Side-chain replacements in a nanobody against a Knr4/Smi1-like protein

The target was the Knr4/Smi1-like domain-containing protein from a Bacteroidota bacterium.

Target sequence: MPEVDTPTLPPEYYRWLETARRFPMLNVWREGVLCSVKLSYLLEPQRGERDLFAHLERVRRFFPEGYLPLAYDVFGNLLLWDMREGAVYLHWQGTPPSRRIKVAPSLEDLCEKLYYRPIH

Starting nanobody, numbered sequentially along the chain: DVQLVESGGGVVQPGGSLRLSCVASGYTFSEYVHGWYRQAPGKEREKVAHILLGGMTLYADSAKGRFTISRDESKNTVYLQMNSLRPEDTAAYYCRAYDPEEDVTYWGQGTLVTVSS

Backbone model:
Amino acid sequence: MPEVDTPTLPPEYYRWLETARRFPMLNVWREGVLCSVKLSYLLEPQRGERDLFAHLERVRRFFPEGYLPLAYDVFGNLLLWDMREGAVYLHWQGTPPSRRIKVAPSLEDLCEKLYYRPIH
Amino acid sequence: DVQLVESGGGVVQPGGSLRLSCVASGYTFSEYVHGWYRQAPGKEREKVAHILLGGMTLYADSAKGRFTISRDESKNTVYLQMNSLRPEDTAAYYCRAYDPEEDVTYWGQGTLVTVSS
Repeated sequence: MPEVDTPTLPPEYYRWLETARRFPMLNVWREGVLCSVKLSYLLEPQRGERDLFAHLERVRRFFPEGYLPLAYDVFGNLLLWDMREGAVYLHWQGTPPSRRIKVAPSLEDLCEKLYYRPIH
Repeated sequence: DVQLVESGGGVVQPGGSLRLSCVASGYTFSEYVHGWYRQAPGKEREKVAHILLGGMTLYADSAKGRFTISRDESKNTVYLQMNSLRPEDTAAYYCRAYDPEEDVTYWGQGTLVTVSS
């Protein structure tokens, strides 16, 4: 099995990661309500607890080929990138994988939706 | 009231340059994502360039290497420097301000750019 410590992910992935480290808040519409999601656990292409490729094995059991896990929050809600079509989805924990919702048409558009809100 | 006022459009020959300006008011400038979009007759409005909250700039493929987005927070102004203009750049150009926290977009009224010999 190849060791994944220098992945060949596209440049837009690394721009996403740089942006999300600074701006981890994402607001998503859920059944008419604007919900805040804090992307507390960024999945990175390196070995460790937040190893992107270790999580990819679990994602492949439930989601279509070509989906890449990006991040999740403390509730287990999962942000996914469809690398084939470019869109980004959020999967609410406890719902069927087919009911994932589109949050952006691309990683670059996703980056526009990220913001920072300090906890008061 | 959020207001975006574009200026700097005009008629220019191929290979020429224009600098678009968008003066913003009615919101905290640093809290919004800014961008330039364009729409040619009969076509959908398309992204040209964006500047994110942290200052990272993103460009459509058609704009890379020729256009530069920038901002001046002291003047609440977003700029688009357009160099090496081509006839296919002819369009109405629109300033966009986006509030990611509220998921709200505001548009200017547009400024017309015509590239022709």

All structures and binding changes described here were computed predictions, not measurements.

The first candidate introduced E31D, L58F and V104R into the binder, which raised its predicted affinity for the target. In CDR2, Leu58 had rested against the target's Glu108, and the larger Phe58 reached both Glu108 and Arg15, two helical residues. Binder positions 31, in CDR1, and 104, in CDR3, made no stable target contact before or after. The ring was the visible difference, but this comparison could not assign credit to any one replacement. All three were carried forward in the new running best.

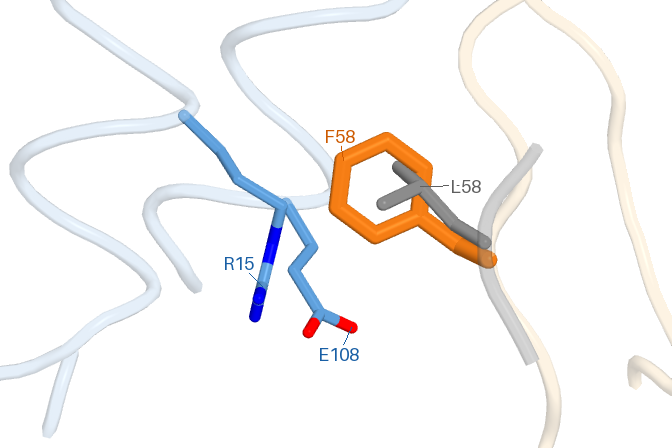
L58F beside target Arg15 and Glu108, with the old side chain in gray, the new one in orange and target residues in blue. These views use one predicted model apiece and draw its polar contacts as dashes; a bond that most other predictions lack is treated as absent in the text.

The predicted grip of the next candidate, carrying M56Y, R96L and Y98D, loosened sharply. Binder Met56 had lain against target Arg15 and Glu18. In CDR3, Arg96 had formed a salt bridge with target Glu112, and Tyr98 had covered Glu112 and Lys113. The variant could not be placed reliably, so its contacts were unknown. Removing a positive partner of Glu112 while adding a carboxylate nearby was a plausible cause, although the three effects could not be separated.

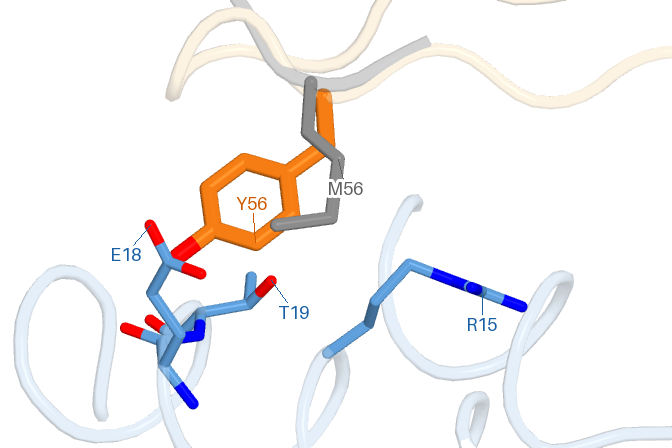
M56Y, superimposed on the earlier design's pose, near target Arg15, Glu18 and Thr19.

Tried alone, Y98E seemed to hurt predicted binding badly, and no dependable binding mode emerged. The binder's aromatic ring had offered a broad surface to the target's helical Glu112 and Lys113, whose side chains have nonpolar stems beneath their charged tips. Glutamate probably gave up that packing and also brought a like charge toward Glu112.

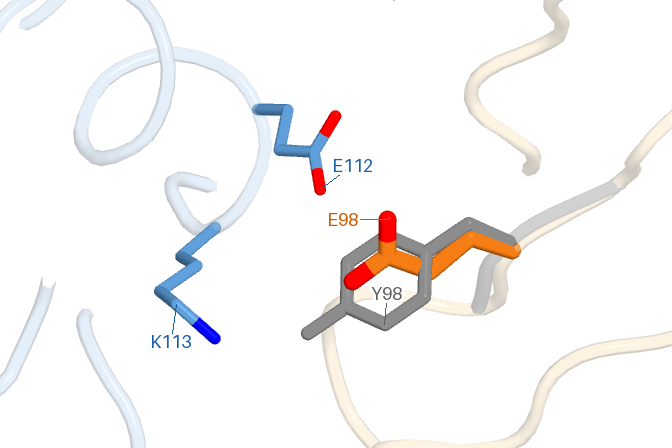
Y98E, laid onto the earlier pose, with target Glu112 and Lys113.

Introducing F58I, Y98Q and E102D together greatly lowered the computed affinity and left the binder's placement uncertain. Binder Glu102 had only grazed target Leu34, whereas the rings at 58 and 98 had both lain against helical target residues. A second poor result with a flexible polar residue in place of Tyr98, this time uncharged, would fit a need for the ring itself, but the accompanying replacements kept that inference tentative.

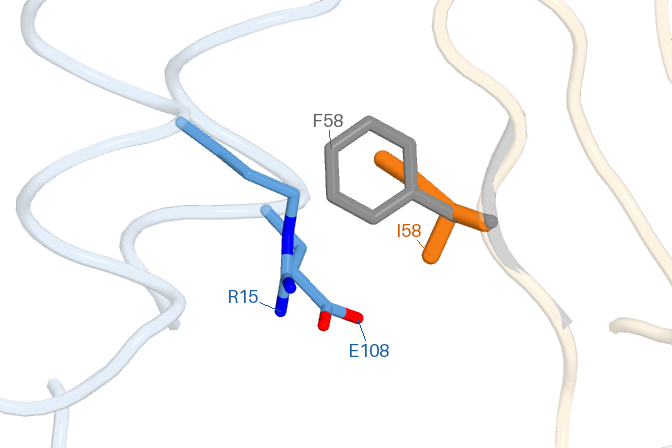
F58I, superimposed on the earlier pose, beside target Arg15 and Glu108.

The modelled grip of the E101S variant loosened. In CDR3, Glu101 had made a backbone hydrogen bond to target Asn27, packed against Tyr115 and formed a salt bridge with Arg117. Serine preserved the first two interactions but lost the third. The short side chain was probably unable to reach this arginine in the target's loop.

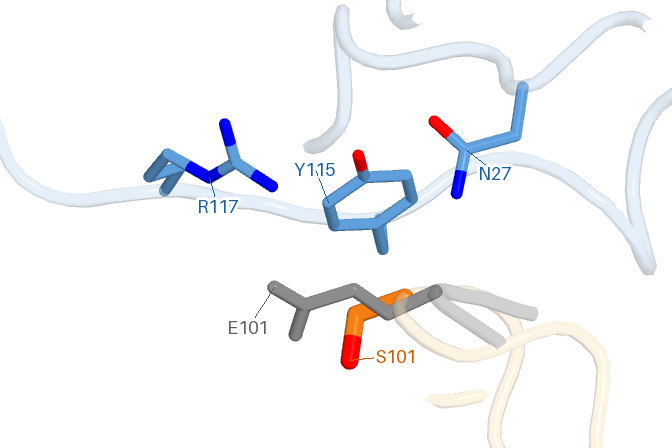
E101S with target Asn27, Tyr115 and Arg117.

In prediction, L52V seemed neutral for binding. Valine at this CDR2 position sat against target Cys111 and Glu112, as leucine had. Elsewhere, binder His50 lost its hydrogen bond to Glu112, while binder Glu101 gained packing against target Arg117. The site apparently tolerated a slightly smaller aliphatic group, but with no clear gain the running best retained leucine.

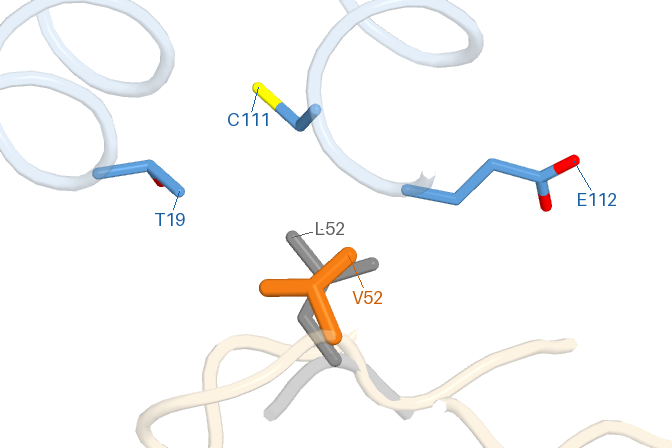
L52V among target Thr19, Cys111 and Glu112.

Introducing G54L, F58Y and D103Y lowered the expected affinity steeply, and no trustworthy complex was obtained. Binder Gly54 had just brushed target Arg22 and Phe23, where a leucine might have been crowded. Binder Asp103 had made a hydrogen bond to target Trp29 and a salt bridge with Lys113, and tyrosine could not supply the charge for that bridge. Either change, or the added hydroxyl at binder position 58, could have contributed.

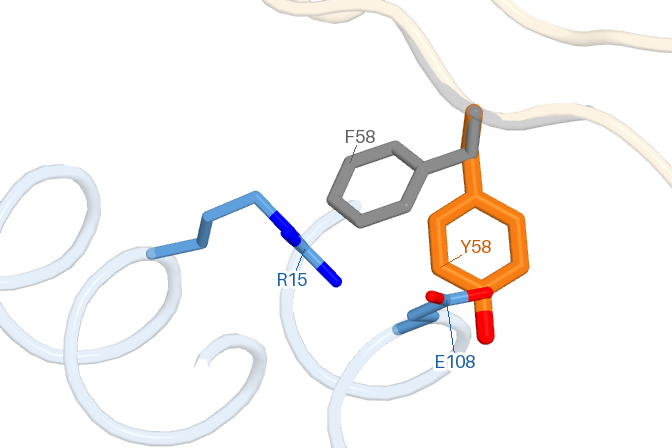
F58Y, laid onto the earlier pose, near target Arg15 and Glu108.

The predicted grip of the P100E variant loosened drastically. In CDR3, Pro100 had nestled against target Lys113 and Tyr115, whereas the glutamate variant had no well-defined position on the target. Proline both supplies a compact nonpolar surface and restricts the backbone. Losing either property may have outweighed any attraction between glutamate and the target's lysine.

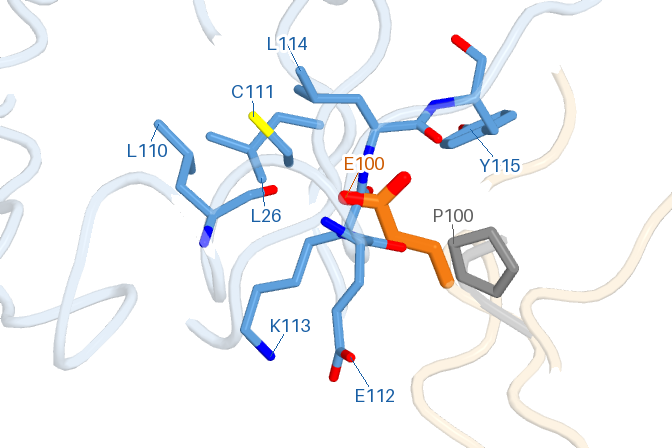
P100E, superimposed on the earlier pose, with target Leu26 and the stretch from Leu110 to Tyr115.

The reversion F58L appeared to leave computed binding about the same. The restored leucine touched both Arg15 and Glu108 of the target, as phenylalanine had, and binder Glu101 gained packing against target Arg117. The ring therefore seemed dispensable, which cast doubt on it as the source of the first candidate's gain and left that gain unexplained by the contacts. The running best kept Phe58.

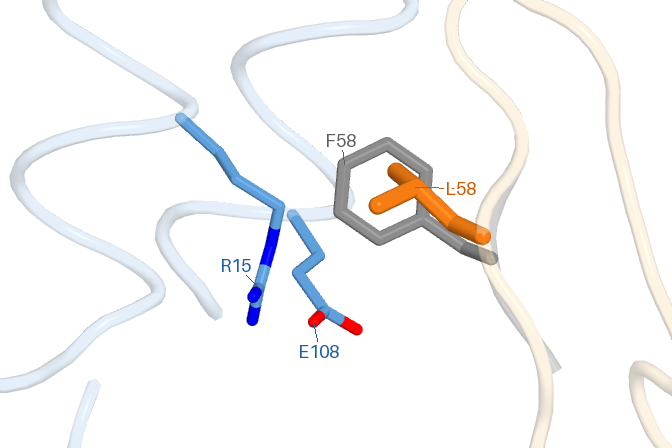
F58L beside target Arg15 and Glu108.

Introducing L52F into the binder lowered its predicted affinity severely. Leucine had fitted against target Cys111 and Glu112, but with phenylalanine no reliable arrangement was found. Since valine had been tolerated, the likely difficulty was size or shape: a rigid aromatic ring may not have fitted so close to the target helix.

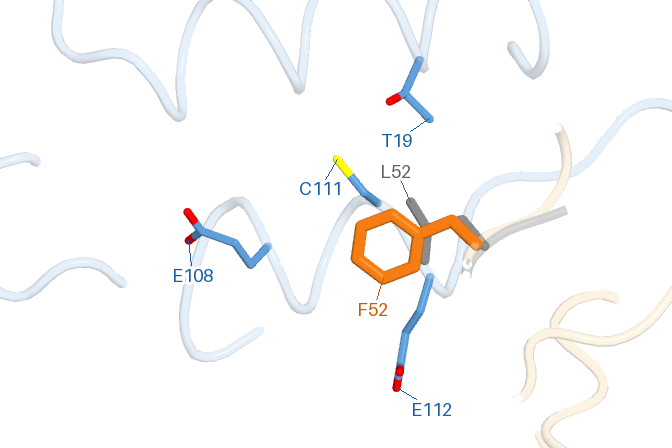
L52F, laid onto the earlier pose, among target Thr19, Glu108, Cys111 and Glu112.

The modelled grip of the F58N variant tightened. Asparagine gave up the ring's contact with target Arg15, but stayed against Glu108 and added a hydrogen bond to it. Binder His50 also came to lie against Glu108, and binder Tyr98 gained a hydrogen bond to target Lys113. An amide able to donate to the carboxylate apparently suited this spot better than either phenylalanine or leucine. This candidate became the running best.

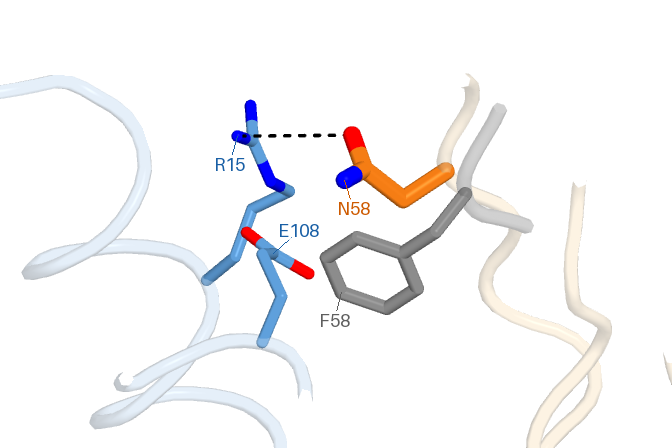
F58N with target Arg15 and Glu108.

The replacement E101Y looked neutral for predicted binding and was not retained. Tyrosine kept the backbone hydrogen bond to target Asn27 and the contact with Tyr115, and it exchanged the salt bridge to Arg117 for packing against that residue. Taken with the serine result, this suggested that binder position 101 needed to reach the arginine, and that either a charge or an aromatic surface would serve.

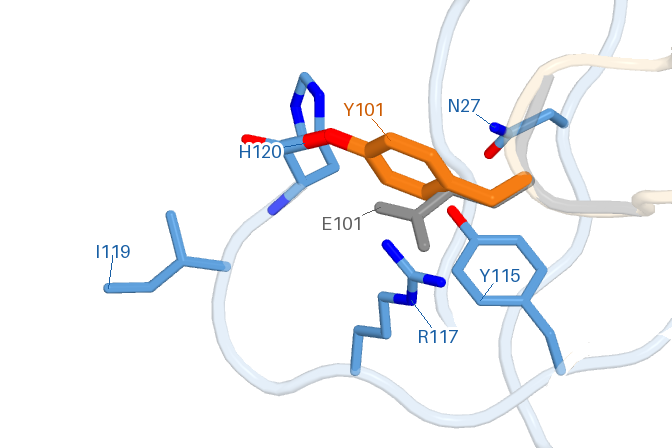
E101Y near target Asn27, Tyr115, Arg117, Ile119 and His120.

Introducing H50R raised the binder's computed affinity. In CDR2, His50 had touched target Glu108 and Glu112 and made a hydrogen bond to the latter. Arginine remained against Glu112 and formed salt bridges with both Asp109 and Glu112, its long, positive side chain plausibly complementing this acidic helix face. The binder's framework Lys47 lost its own bridges to the same pair, and binder Asn58 lost its packing against Glu108 while keeping the hydrogen bond. Meanwhile binder Asp31 engaged target Arg117 through a salt bridge, packing and a backbone hydrogen bond. The gain thus accompanied a wider rearrangement of contacts, and Arg50 entered the running best.

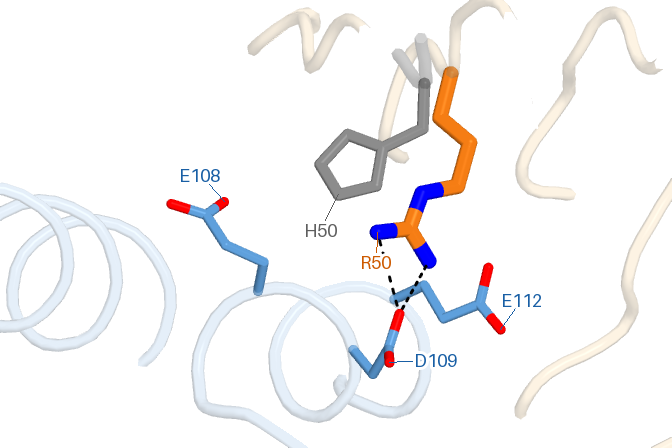
H50R facing target Glu108, Asp109 and Glu112.

When E101Y was tried on this new background, the predicted grip neither tightened nor loosened appreciably. Tyrosine again preserved the contacts with target Asn27 and Tyr115 and lay against Arg117 without a salt bridge. Binder Asp99 also lost its bridge to Arg117, and binder Asp31 lost its packing and backbone hydrogen bond there. The target arginine evidently could be held in more than one way. Glu101 stayed.

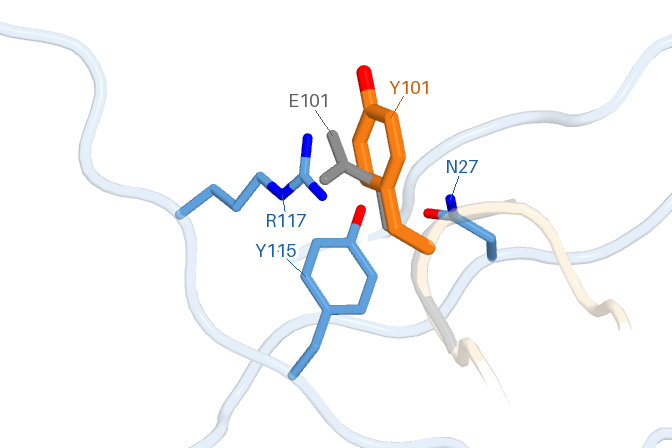
E101Y with target Asn27, Tyr115 and Arg117.

The replacement L53R seemed to hurt modelled binding. In CDR2, Leu53 had lain against two aromatic loop residues of the target, Phe23 and Tyr115. Arginine kept the Phe23 contact and made a hydrogen bond to the backbone of target Leu114, but lost Tyr115. Binder Arg50 gained a hydrogen bond to the backbone of target Glu108, while binder Asp31 let go of Arg117. The new hydrogen bonds probably did not repay the loss of a nonpolar fit against the two rings.

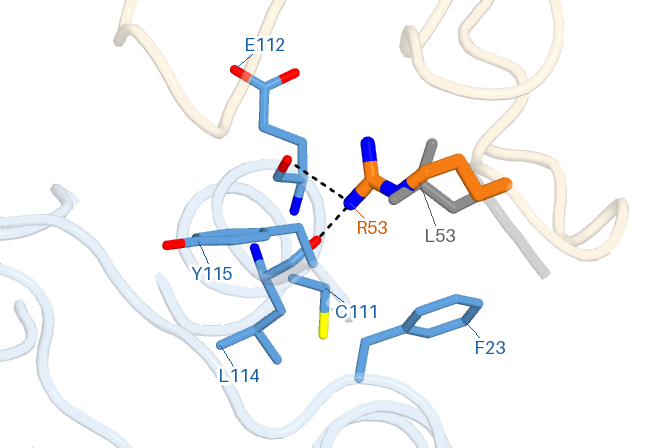
L53R among target Phe23, Cys111, Glu112, Leu114 and Tyr115.

Introducing T105I kept the expected affinity about where it was, and the running best was unchanged. Neither threonine nor isoleucine at this CDR3 position made a lasting target contact. Binder Asp31 nevertheless lost all its interactions with target Arg117, which suggested that they contributed little and were unlikely to explain the decline with L53R by themselves.

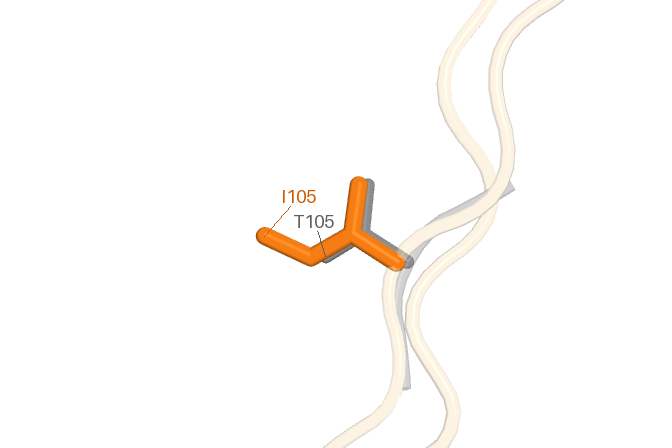
T105I, with no target residue near enough to be drawn.

With D31T, N58Q and P100F combined, the computed grip loosened greatly, and the binder could not be positioned with confidence. Its Asp31 had engaged target Arg117, its Asn58 had bonded to Glu108, and its Pro100 had rested against Lys113 and Tyr115. Loss of the proline was a reasonable suspect after P100E, although the longer amide at 58 or the lost charge at 31 might have shared the blame.

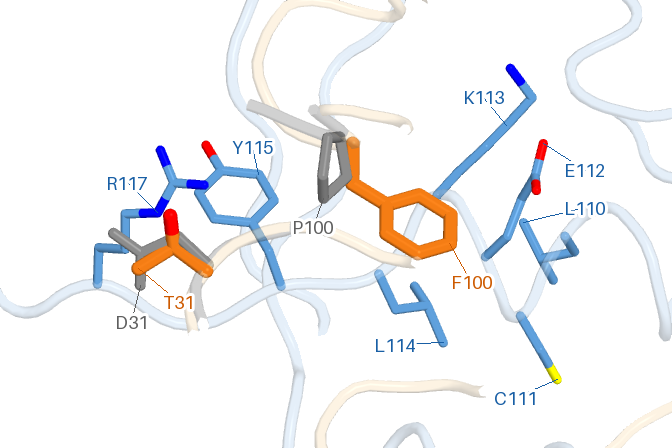
P100F and D31T, superimposed on the earlier pose, with target Leu110 through Tyr115 and Arg117.

In prediction, Y98F appeared to make little difference to binding, and it was not adopted. Phenylalanine covered target Glu112 and Lys113 just as tyrosine had. Set against the large loss with glutamate, this implied that the ring was the useful part of binder residue 98 and that the hydroxyl was optional.

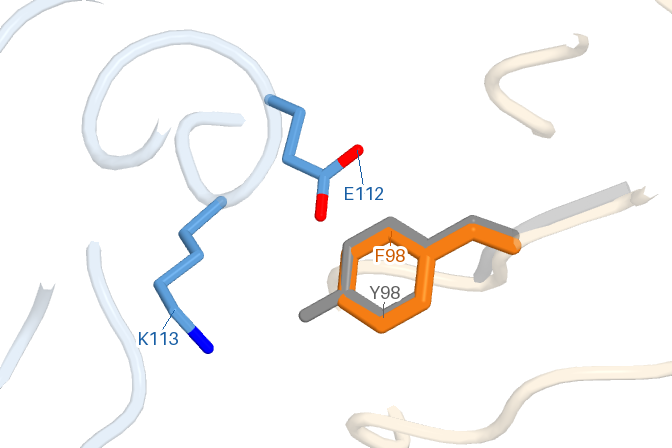
Y98F against target Glu112 and Lys113.

The best design overall was the candidate that added H50R. It differed from the starting nanobody by E31D, H50R, L58N and V104R, had a confidently modelled interface, and was predicted to bind far better than the start.

Final sequence: DVQLVESGGGVVQPGGSLRLSCVASGYTFSDYVHGWYRQAPGKEREKVARILLGGMTNYADSAKGRFTISRDESKNTVYLQMNSLRPEDTAAYYCRAYDPEEDRTYWGQGTLVTVSS

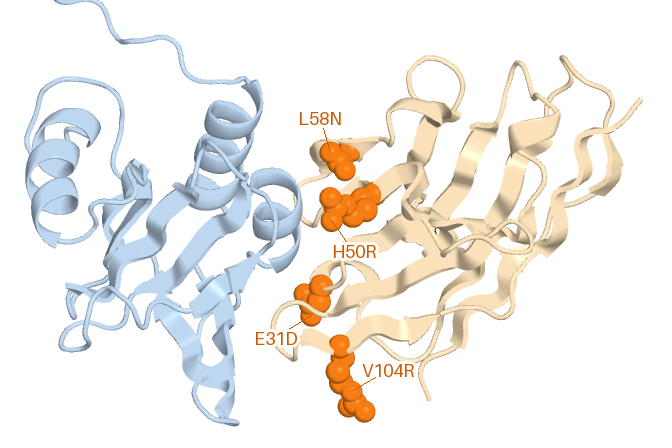
The whole final complex, with the target in pale blue, the binder in pale orange and the side chains that differ from the start as orange spheres.

The predictions favored a binder that met the target's acidic helix face with positive charges and hydrogen-bond donors: Arg50 for Asp109 and Glu112, and Asn58 for Glu108. Around these they favored closely fitted nonpolar groups on the binder, namely a modest aliphatic side chain at 52, leucine at 53 against target Phe23 and Tyr115, an aromatic ring at 98 and proline at 100. Binder position 101 did best with a side chain long enough to reach target Arg117, whether glutamate or tyrosine. The salt bridges from binder Arg96 to Glu112 and from binder Asp103 to Lys113 also seemed worth preserving, though neither position was varied alone.

The replacements to avoid, on these predictions, were a bulky ring at 52, arginine at 53, glutamate at 98 or 100, and a side chain as short as serine at 101. Added polarity was favored where it met the target's carboxylates with a complementary partner, and disfavored where it displaced the packing at 53, 98 or 100.